Biochemist: The target is a FeoA family protein from Vibrionaceae: MFGFFKKNKEKHSQQDQQKTLFGAALHTEHKIKQIRQEDQEMAYFLNTLGCFEGEPVTIVSVLSDTYVISVKDARYSIDSDLAKTVVLY

The starting binder is an antibody Fv, numbered sequentially along each chain: VH: QVHLVQSGAEVKEPGSSVTVSCKASGGSLRDFTLSWVRQAPGQGLEWMGGIIPVYGKATSAQRFQGRVTFTADESTTTVYMDLSSLRSDDTAVYYCARIPLPAVYQPIYRIPDGFHSWGQGTLVTVSS VL: EIVMTQSPATLSLSSGERATLSCRASRSVYKFLAWYQQKPGQAPRLLIYDASKRETGFSARFAGSGSGTEFTLTISSLQSEDSAIYYCQQSNIGFKYTFGQGTKVEIK

Predicted starting complex, target first:
């Protein structure tokens, strides 16, 4: 196959290879690897909730595009776009 | 301090429908989720479903899917439960109950684990 | 669906005694378990959330414990106003909930 991926498809494939909260297993304790920095104000705010490298996070439920997560014994509702910013080990 | 006031008791024929309203005072519908819980005479609590107004989403327990509908009217801060195809075993007290959903940094909301406010209950009797 | 099973169905004790109420989940609900008190003719009141956190307005005589599938509500010294039905409730799936069938606590 001599056709190579379009630039957009290559970027999409690299993003799909990073494990994030988006689409991750529910009811499983995950470990945060990093918070993506495209929105630095939001990334800083997630840090204030306890979303640091090495910290546990659990997906309690998913309803459509809404993720309910547990961090530091508190529960938060976030959208799927934010779930994609939380990279996991 | 949020008060939930429900509509009055109803007597219904089998096969008909009922609408129970729940008016919230002391807050905006965007600040919470609202569930419906029923209790048949002498029986325990049964969660039916509810609405998450800020997300425009509703969910229901499997056993009620297809015959229960939840709607909200933000202008009157009122939520409605419509139950269709009534049967005698739908005779129960119907409660609305809320979970606060305060925004900590939009679109992030903190979710406490429990129904902090309950309506007074609405008796729906389905004649046999 | 997560099934919540409470025991015993009825607990009859004298004033001042220690009551122990059990709640078992059909699979792990982690710490996401609440307890409610319901007196005759009244709506339920939230008593305990997150397995062990007591809601404002309840005496320290009420204590919740447990995690995973096994949970306990303890009333350390029963008083007449504690006569009620107690329900456990899980919210492990978020915005979807299941109640136990209740434990009736009777005084005297």
């Amino acid at each position: 196959m001599f056709g190579f991926f379009k630039k957009n498809k290559e970027k999409h494939s690299q993003q799909d290879q990073q494990k994030t909260l988006f689409g991750a297993a529910l009811h499983t304790e995950h470990k945060i690897k990093q918070i993506r920095q495209e929105d630095q104000e939001m990334a800083y705010f997630l840090n204030t909730l306890g979303c640091f490298e090495g910290e546990p996070v659990t997906i309690v439920s998913v309803l459509s595009d809404t993720y309910v997560i547990s961090v530091k014994d508190a529960r938060y509702s976030i959208d799927s776009d934010l779930a994609k910013t939380v990279v996991l080990y | 301090q949020v008060h939930l006031v429900q509509s009055g008791a109803e007597v219904k024929e089998p096969g008909s429908s009922v609408t129970v309203s729940c008016k919230a005072s002391g807050g905006s519908l965007r600040d919470f989720t609202l569930s419906w819980v029923r209790q048949a005479p002498g029986q325990g609590l049964e969660w039916m479903g509810g609405i998450i107004p800020v997300y425009g989403k509703a969910t229901s327990a499997q056993r009620f899917q297809g015959r229960v509908t939840f709607t909200a009217d933000e202008s009157t801060t009122t939520v409605y439960m419509d139950l269709s195809s009534l049967r005698s075993d739908d005779t129960a007290v119907y409660y609305c109950a809320r979970i606060p959903l305060p925004a900590v940094y939009q679109p992030i909301y903190r979710i406490p684990d429990g129904f902090h406010s309950w309506g007074q209950g609405t008796l729906v009797t389905v004649s046999s | 669906e997560i099934v919540m099973t409470q025991s015993p169905a009825t607990l009859s004790l004298s004033s001042g005694e220690r009551a122990t109420l059990s709640c078992r989940a059909s699979r792990s609900v982690y710490k996401f378990l609440a307890w409610y008190q319901q007196k005759p003719g009244q709506a339920p009141r939230l008593l305990i959330y997150d397995a062990s956190k007591r809601e404002t307005g309840f005496s320290a005589r009420f204590a919740g414990s447990g995690s995973g599938t096994e949970f306990t509500l303890t009333i350390s010294s029963l008083q007449s106003e504690d006569s009620a039905i107690y329900y456990c409730q899980q919210s492990n799936i978020g915005f979807k909930y299941t109640f136990g069938q209740g434990t009736k606590v009777e005084i005297k």

Where do they meet?

Structural biologist: Every structure and effect here comes from a prediction model, with no binding measured. CDR-H3 lies along the target strand from Arg75 to Ser77, making backbone hydrogen bonds, and reaches a hydrophobic patch around target Phe45. CDR-H2 sits by target Leu63 and Thr66, while the VL loops meet target His27, Val68, Asp73 and Arg75.

Biochemist: Weaker or stronger: the binder with VH Y105R?

Structural biologist: Stronger, in the prediction, so this becomes the best design so far. The CDR-H3 tyrosine packs against Met42 and Phe45 on a target helix. Arginine keeps that packing and adds a salt bridge to target Glu41, which plausibly explains the gain.

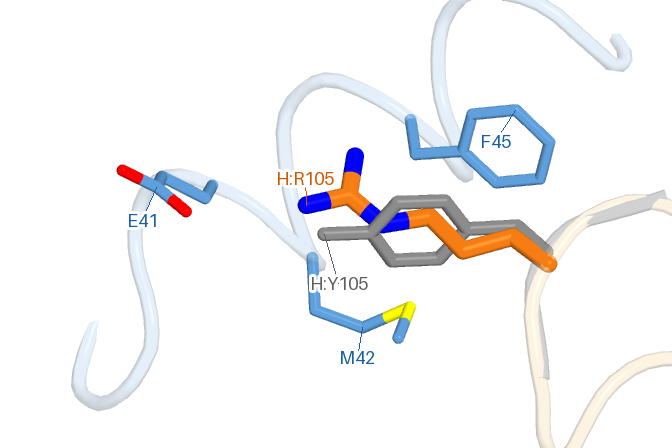
VH Y105R beside target Glu41, Met42 and Phe45, with the old side chain gray, the new one orange and target residues blue. Each close-up shows one of several predicted models, with close polar atoms joined by dashes; the text follows the consensus of the predictions, so the two can differ.

Biochemist: Does the VH R110E variant still hold onto the target as well as before?

Structural biologist: Yes, about as well by prediction, and the swap is not kept. Both side chains rest against target Tyr76 from CDR-H3. Reversing the charge changes little, suggesting that this contact is mainly packing.

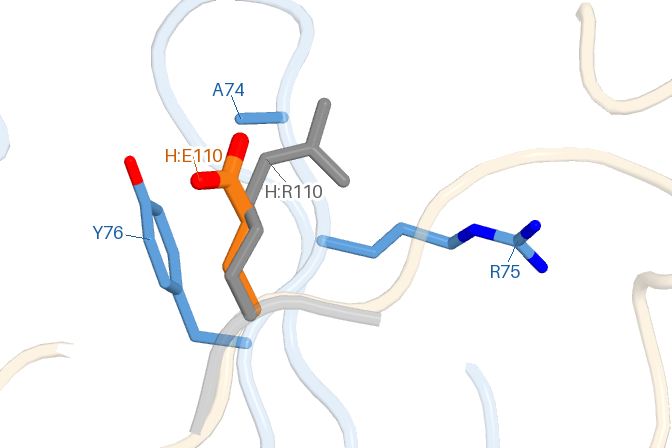
VH R110E beside target Ala74, Arg75 and Tyr76.

Biochemist: Is VH K57Q, Y109F and I111E with VL I93D a gain-of-affinity combination?

Structural biologist: No, predicted affinity falls sharply, and no reliable pose emerges. Beforehand, VH Lys57 touches target Leu63, VH Tyr109 pairs backbones with target Ser77, and VL Ile93 contacts target Ser61. VH Ile111 packs against target Val68 and Arg75 through Ser77. Burying carboxylates in place of isoleucines could be costly, but no swap is isolated.

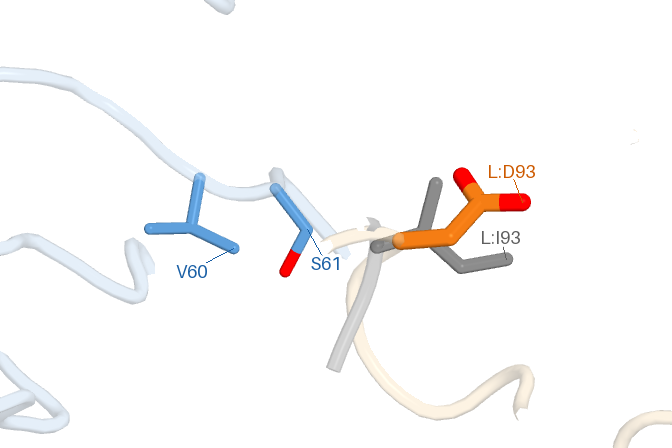
VL I93D beside target Val60 and Ser61.

Biochemist: What would you expect VH R110E with VL I93L to do to binding, if anything?

Structural biologist: Probably strengthen it, the model says, and both carry forward. VH Glu110 still meets target Tyr76. In CDR-L3, Leu93 keeps the backbone hydrogen bond to target Ser61 but loses the packing there, and VH Asp113 loses its salt bridge to target Arg75. Since R110E alone is neutral, I93L or the pairing seems responsible, though the contacts don't show why.

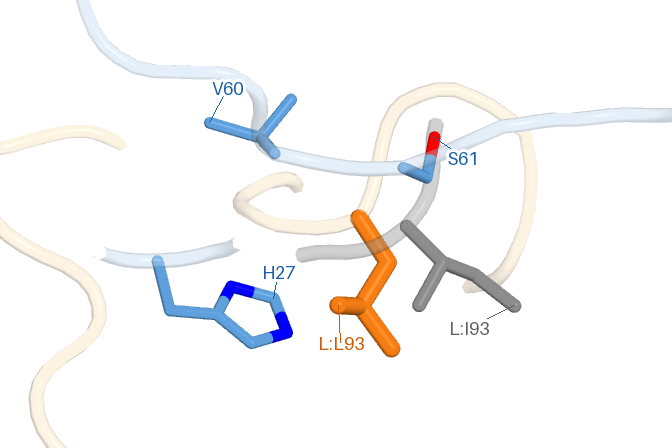
VL I93L beside target His27, Val60 and Ser61.

Biochemist: Weaker or stronger: VH I108T, E110I and I111G with VL Y30N?

Structural biologist: Predicted to be much weaker, with no dependable placement. VH Ile108 normally nestles among target Phe45, Leu49, Tyr76, Ile78 and Leu82. Threonine there and glycine at VH 111 would remove hydrophobic bulk, a plausible cause. However, VH Glu110 on target Tyr76 and VL Tyr30, grazing target His27, change too.

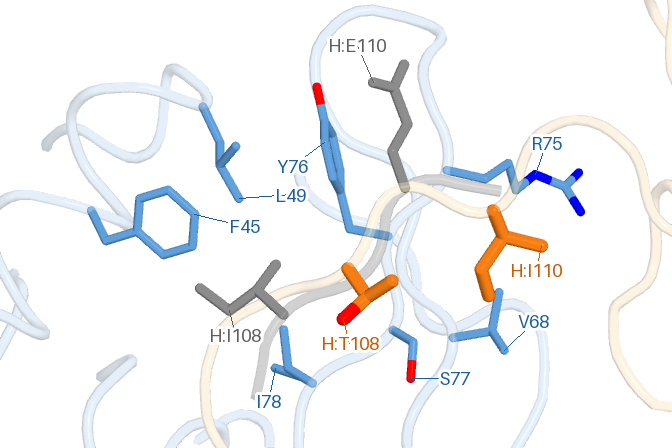
VH I108T and E110I among target Phe45, Leu49, Tyr76 and Ile78.

Biochemist: Does the VL F95V variant hold on as well as the best design so far?

Structural biologist: No, it is predicted to hold on far less well. This CDR-L3 phenylalanine leans on target Val68. Valine is also hydrophobic but may be too short to reach, although its pose is too uncertain to confirm that.

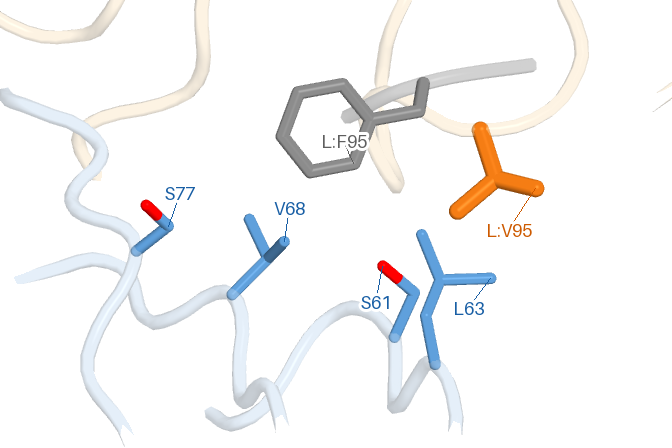
VL F95V laid onto the earlier design's pose, near target Leu63, Val68 and Ser77.

Biochemist: Do VH P107A, Y109S and E110I with VL N92V improve affinity?

Structural biologist: No, they greatly reduce computed affinity and leave the complex unsettled. Before the swaps, VH Pro107, Tyr109 and Glu110 contact target Asp79, Ser77 and Tyr76 respectively, while VL Asn92 skims target Val60 and Arg75. CDR-H3 may lose its shape, but the blame cannot be assigned.

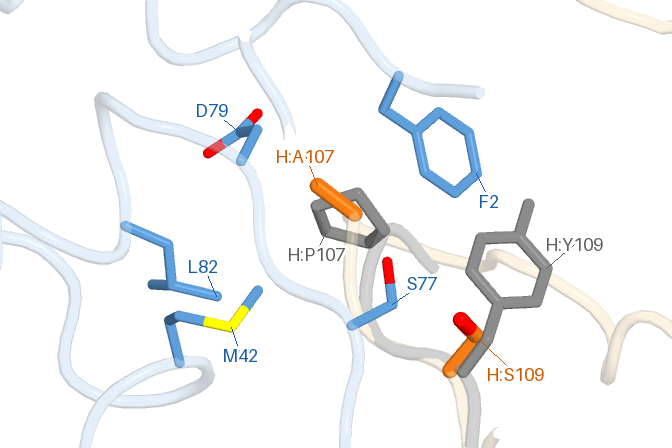
VH P107A and Y109S near target Ser77, Asp79 and Leu82.

Biochemist: What should VL N92L alone do to binding strength?

Structural biologist: I would expect it to weaken binding greatly. Asn92 in CDR-L3 only brushes target Val60 and Arg75, and the leucine variant has no trustworthy pose. Such light contacts don't explain so large a loss.

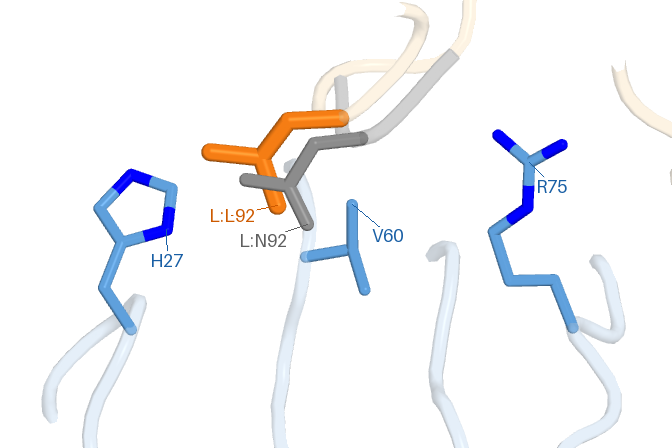
VL N92L beside target His27, Val60 and Arg75.

Biochemist: Weaker or stronger: the binder with VH K57N, R105M, I108S and I111E?

Structural biologist: Far weaker in the model, which cannot place it reliably. VH Lys57 makes only glancing contact beforehand. Methionine cannot keep VH Arg105's salt bridge to target Glu41, and both isoleucines around target Tyr76 turn polar. Lost hydrophobic packing is a reasonable suspect, though these effects are entangled.

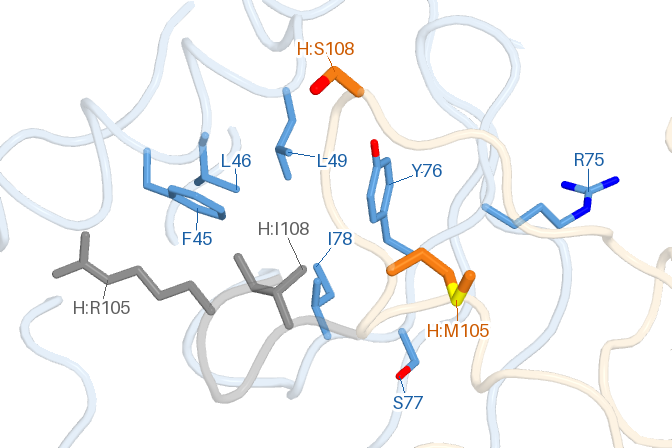
VH I108S and R105M laid onto the earlier design's pose, near target Phe45, Leu49 and Tyr76.

Biochemist: With VH E110D and VL K31Q, does the binder hold on as well as before?

Structural biologist: No, its predicted hold is much poorer, and its position is uncertain. Aspartate shortens the side chain lying against target Tyr76. Glutamine removes the charge of CDR-L1 Lys31, which hydrogen bonds to the backbone of target Asp73. Either reach or charge could matter.

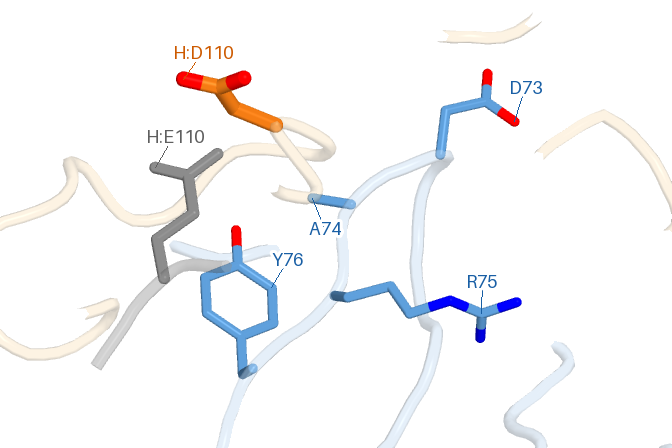
VH E110D laid onto the earlier design's pose, beside target Asp73 through Tyr76.

Biochemist: Is VH R105Y, P107G and P112L with VL Y30G a gain-of-affinity set?

Structural biologist: Yes, predicted affinity improves, making this the best design so far. VH Tyr105 returns to target Met42 and Phe45 without the salt bridge. VH Gly107 gives up packing against target Asp79, VH Leu112 just reaches target Arg75, and VL Gly30 makes no lasting contact. The contacts don't account for the gain. Replacing the prolines might let CDR-H3 settle better, but no design tests that separately.

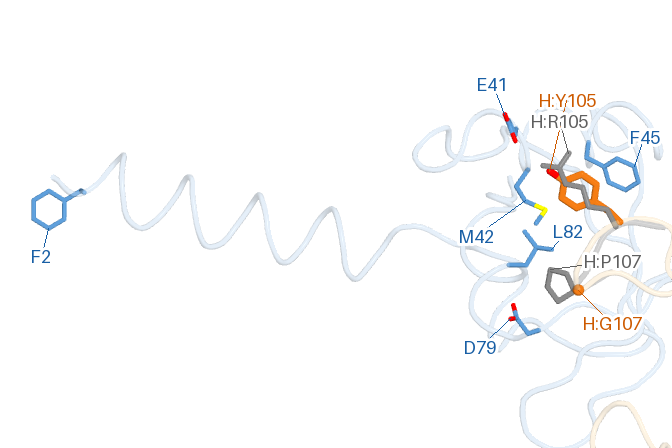
VH R105Y and P107G near target Glu41, Met42, Phe45 and Asp79.

Biochemist: What would you expect VH V104A with VL N92L to do?

Structural biologist: Probably nothing to predicted binding, so neither is kept. In CDR-H3, alanine retains target Phe45 but loses valine's contact with target Tyr76. VL Leu92 keeps a backbone hydrogen bond to target Arg75 and adds packing against target Val60. Its earlier damage therefore seems to depend on the surrounding sequence.

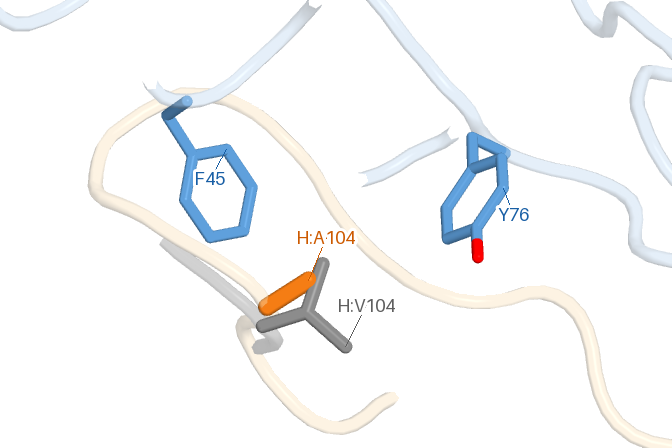
VH V104A beside target Phe45 and Tyr76.

Biochemist: Weaker or stronger: VH V104P with VL L93G?

Structural biologist: Neither, as modelled, and the best design so far stands. Proline also keeps target Phe45 and loses Tyr76, while VL Gly93 drops the hydrogen bond to target Ser61. New contacts, including VL Arg27 with target His27, may compensate.

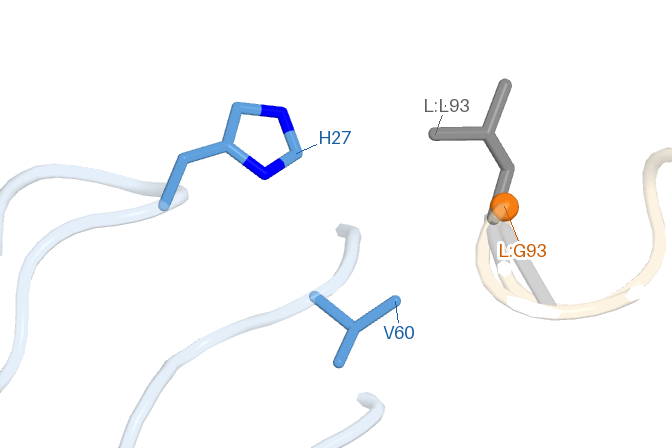
VL L93G near target His27 and Val60.

Biochemist: Does the variant with VH K57R and E110Q still hold on as well?

Structural biologist: Yes, about as well in the prediction, though it isn't adopted. In CDR-H2, arginine stays against target Leu63 but trades lysine's polar contacts, including a salt bridge to target Asp65, for a hydrogen bond to target Ser64. VH Gln110 still meets target Tyr76, again suggesting that charge is secondary there.

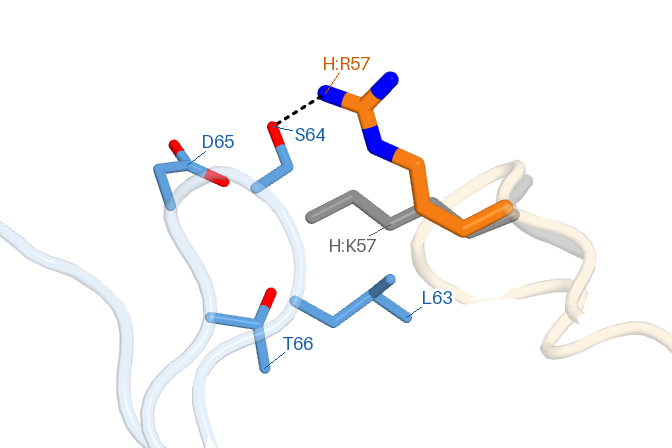
VH K57R beside target Leu63, Ser64, Asp65 and Thr66.

Biochemist: Does VH I52F with VL F95L bring a gain in affinity?

Structural biologist: No, computed affinity is essentially unchanged, and neither carries forward. VH Phe52 in CDR-H2 loses isoleucine's faint contact with target Leu63. VL Leu95 keeps target Val68 and also reaches Leu63. Given the valine result, length may matter more there than an aromatic ring.

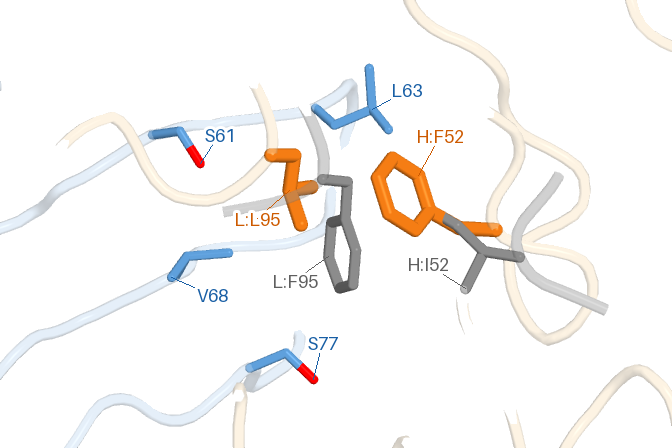
VL F95L and VH I52F near target Leu63, Val68 and Ser77.

Biochemist: How would you expect VH Y105L with VL N92K to affect binding?

Structural biologist: Probably weaken it, going by the prediction. VH Leu105 still contacts target Met42 and Phe45, and VL Lys92 keeps the backbone bond to target Arg75, so the contacts offer no clear cause. Leucine may cover the helix less fully than tyrosine or arginine, or lysine may repel that target arginine.

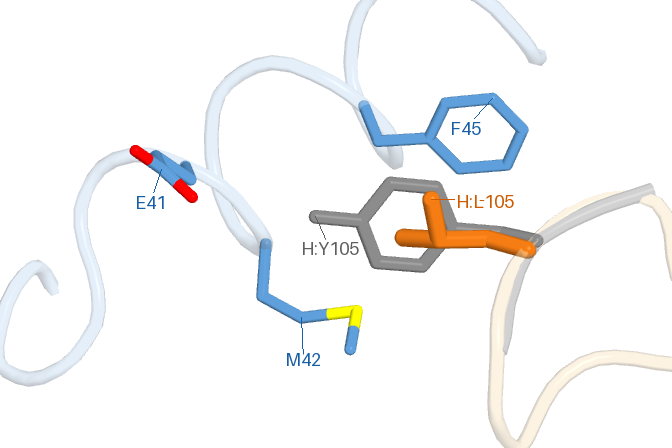
VH Y105L beside target Glu41, Met42 and Phe45.

Biochemist: Weaker or stronger: VH K57T and V104E with VL F32Y and N92L?

Structural biologist: Much weaker, by prediction. VH Thr57 loses lysine's contacts with target Leu63, Asp65 and Thr66, and VH Glu104 leaves target Phe45 and Tyr76, an aromatic surface ill suited to a carboxylate. Both VL positions still contact target Arg75. That points toward the VH swaps without isolating them.

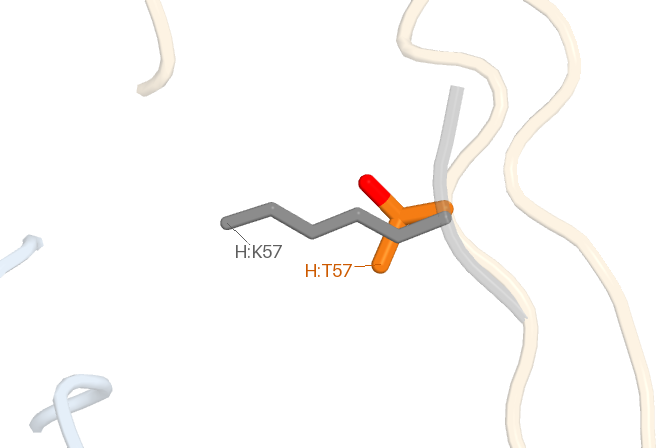
VH K57T, with the old binder laid onto the new pose and no target residue close enough to draw.

Biochemist: Which design is best overall?

Structural biologist: The one carrying VH P107G, R110E and P112L with VL Y30G and I93L. It has a confidently modelled interface and is predicted to bind far better than the start: VH: QVHLVQSGAEVKEPGSSVTVSCKASGGSLRDFTLSWVRQAPGQGLEWMGGIIPVYGKATSAQRFQGRVTFTADESTTTVYMDLSSLRSDDTAVYYCARIPLPAVYQGIYEILDGFHSWGQGTLVTVSS VL: EIVMTQSPATLSLSSGERATLSCRASRSVGKFLAWYQQKPGQAPRLLIYDASKRETGFSARFAGSGSGTEFTLTISSLQSEDSAIYYCQQSNLGFKYTFGQGTKVEIK

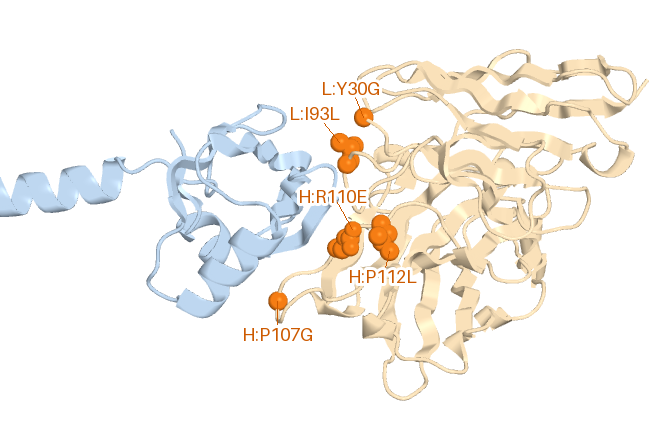
The whole final complex, with the target pale blue, the binder pale orange and side chains that differ from the start as orange spheres.

Biochemist: What does this target want from a binder?

Structural biologist: The predictions favor a CDR-H3 that pairs backbones with the target strand, VH Tyr109 with target Ser77 and VH Ile111 with target Arg75. They favor hydrophobic bulk at VH 108 and 111, around target Phe45, Tyr76 and Ile78. Tyrosine or arginine suits VH 105 against the helix, while VH 110 accepts long polar side chains of either charge or none. Small nonpolar residues suffice at VH 104.

On the flanks, they favor VH Tyr55 against target Thr66 and Ser77, lysine or arginine at VH 57, and phenylalanine or leucine at VL 95 over target Val68. VL Phe32 and the CDR-L3 backbone hold target Arg75.

The clearest thing to avoid is shortening VL 95 to valine, and asparagine is the safer choice at VL 92. Small or polar residues at VH 108 and 111, glutamate at VH 104 and aspartate at VH 110 also look risky in the predictions, though each appears only alongside other swaps.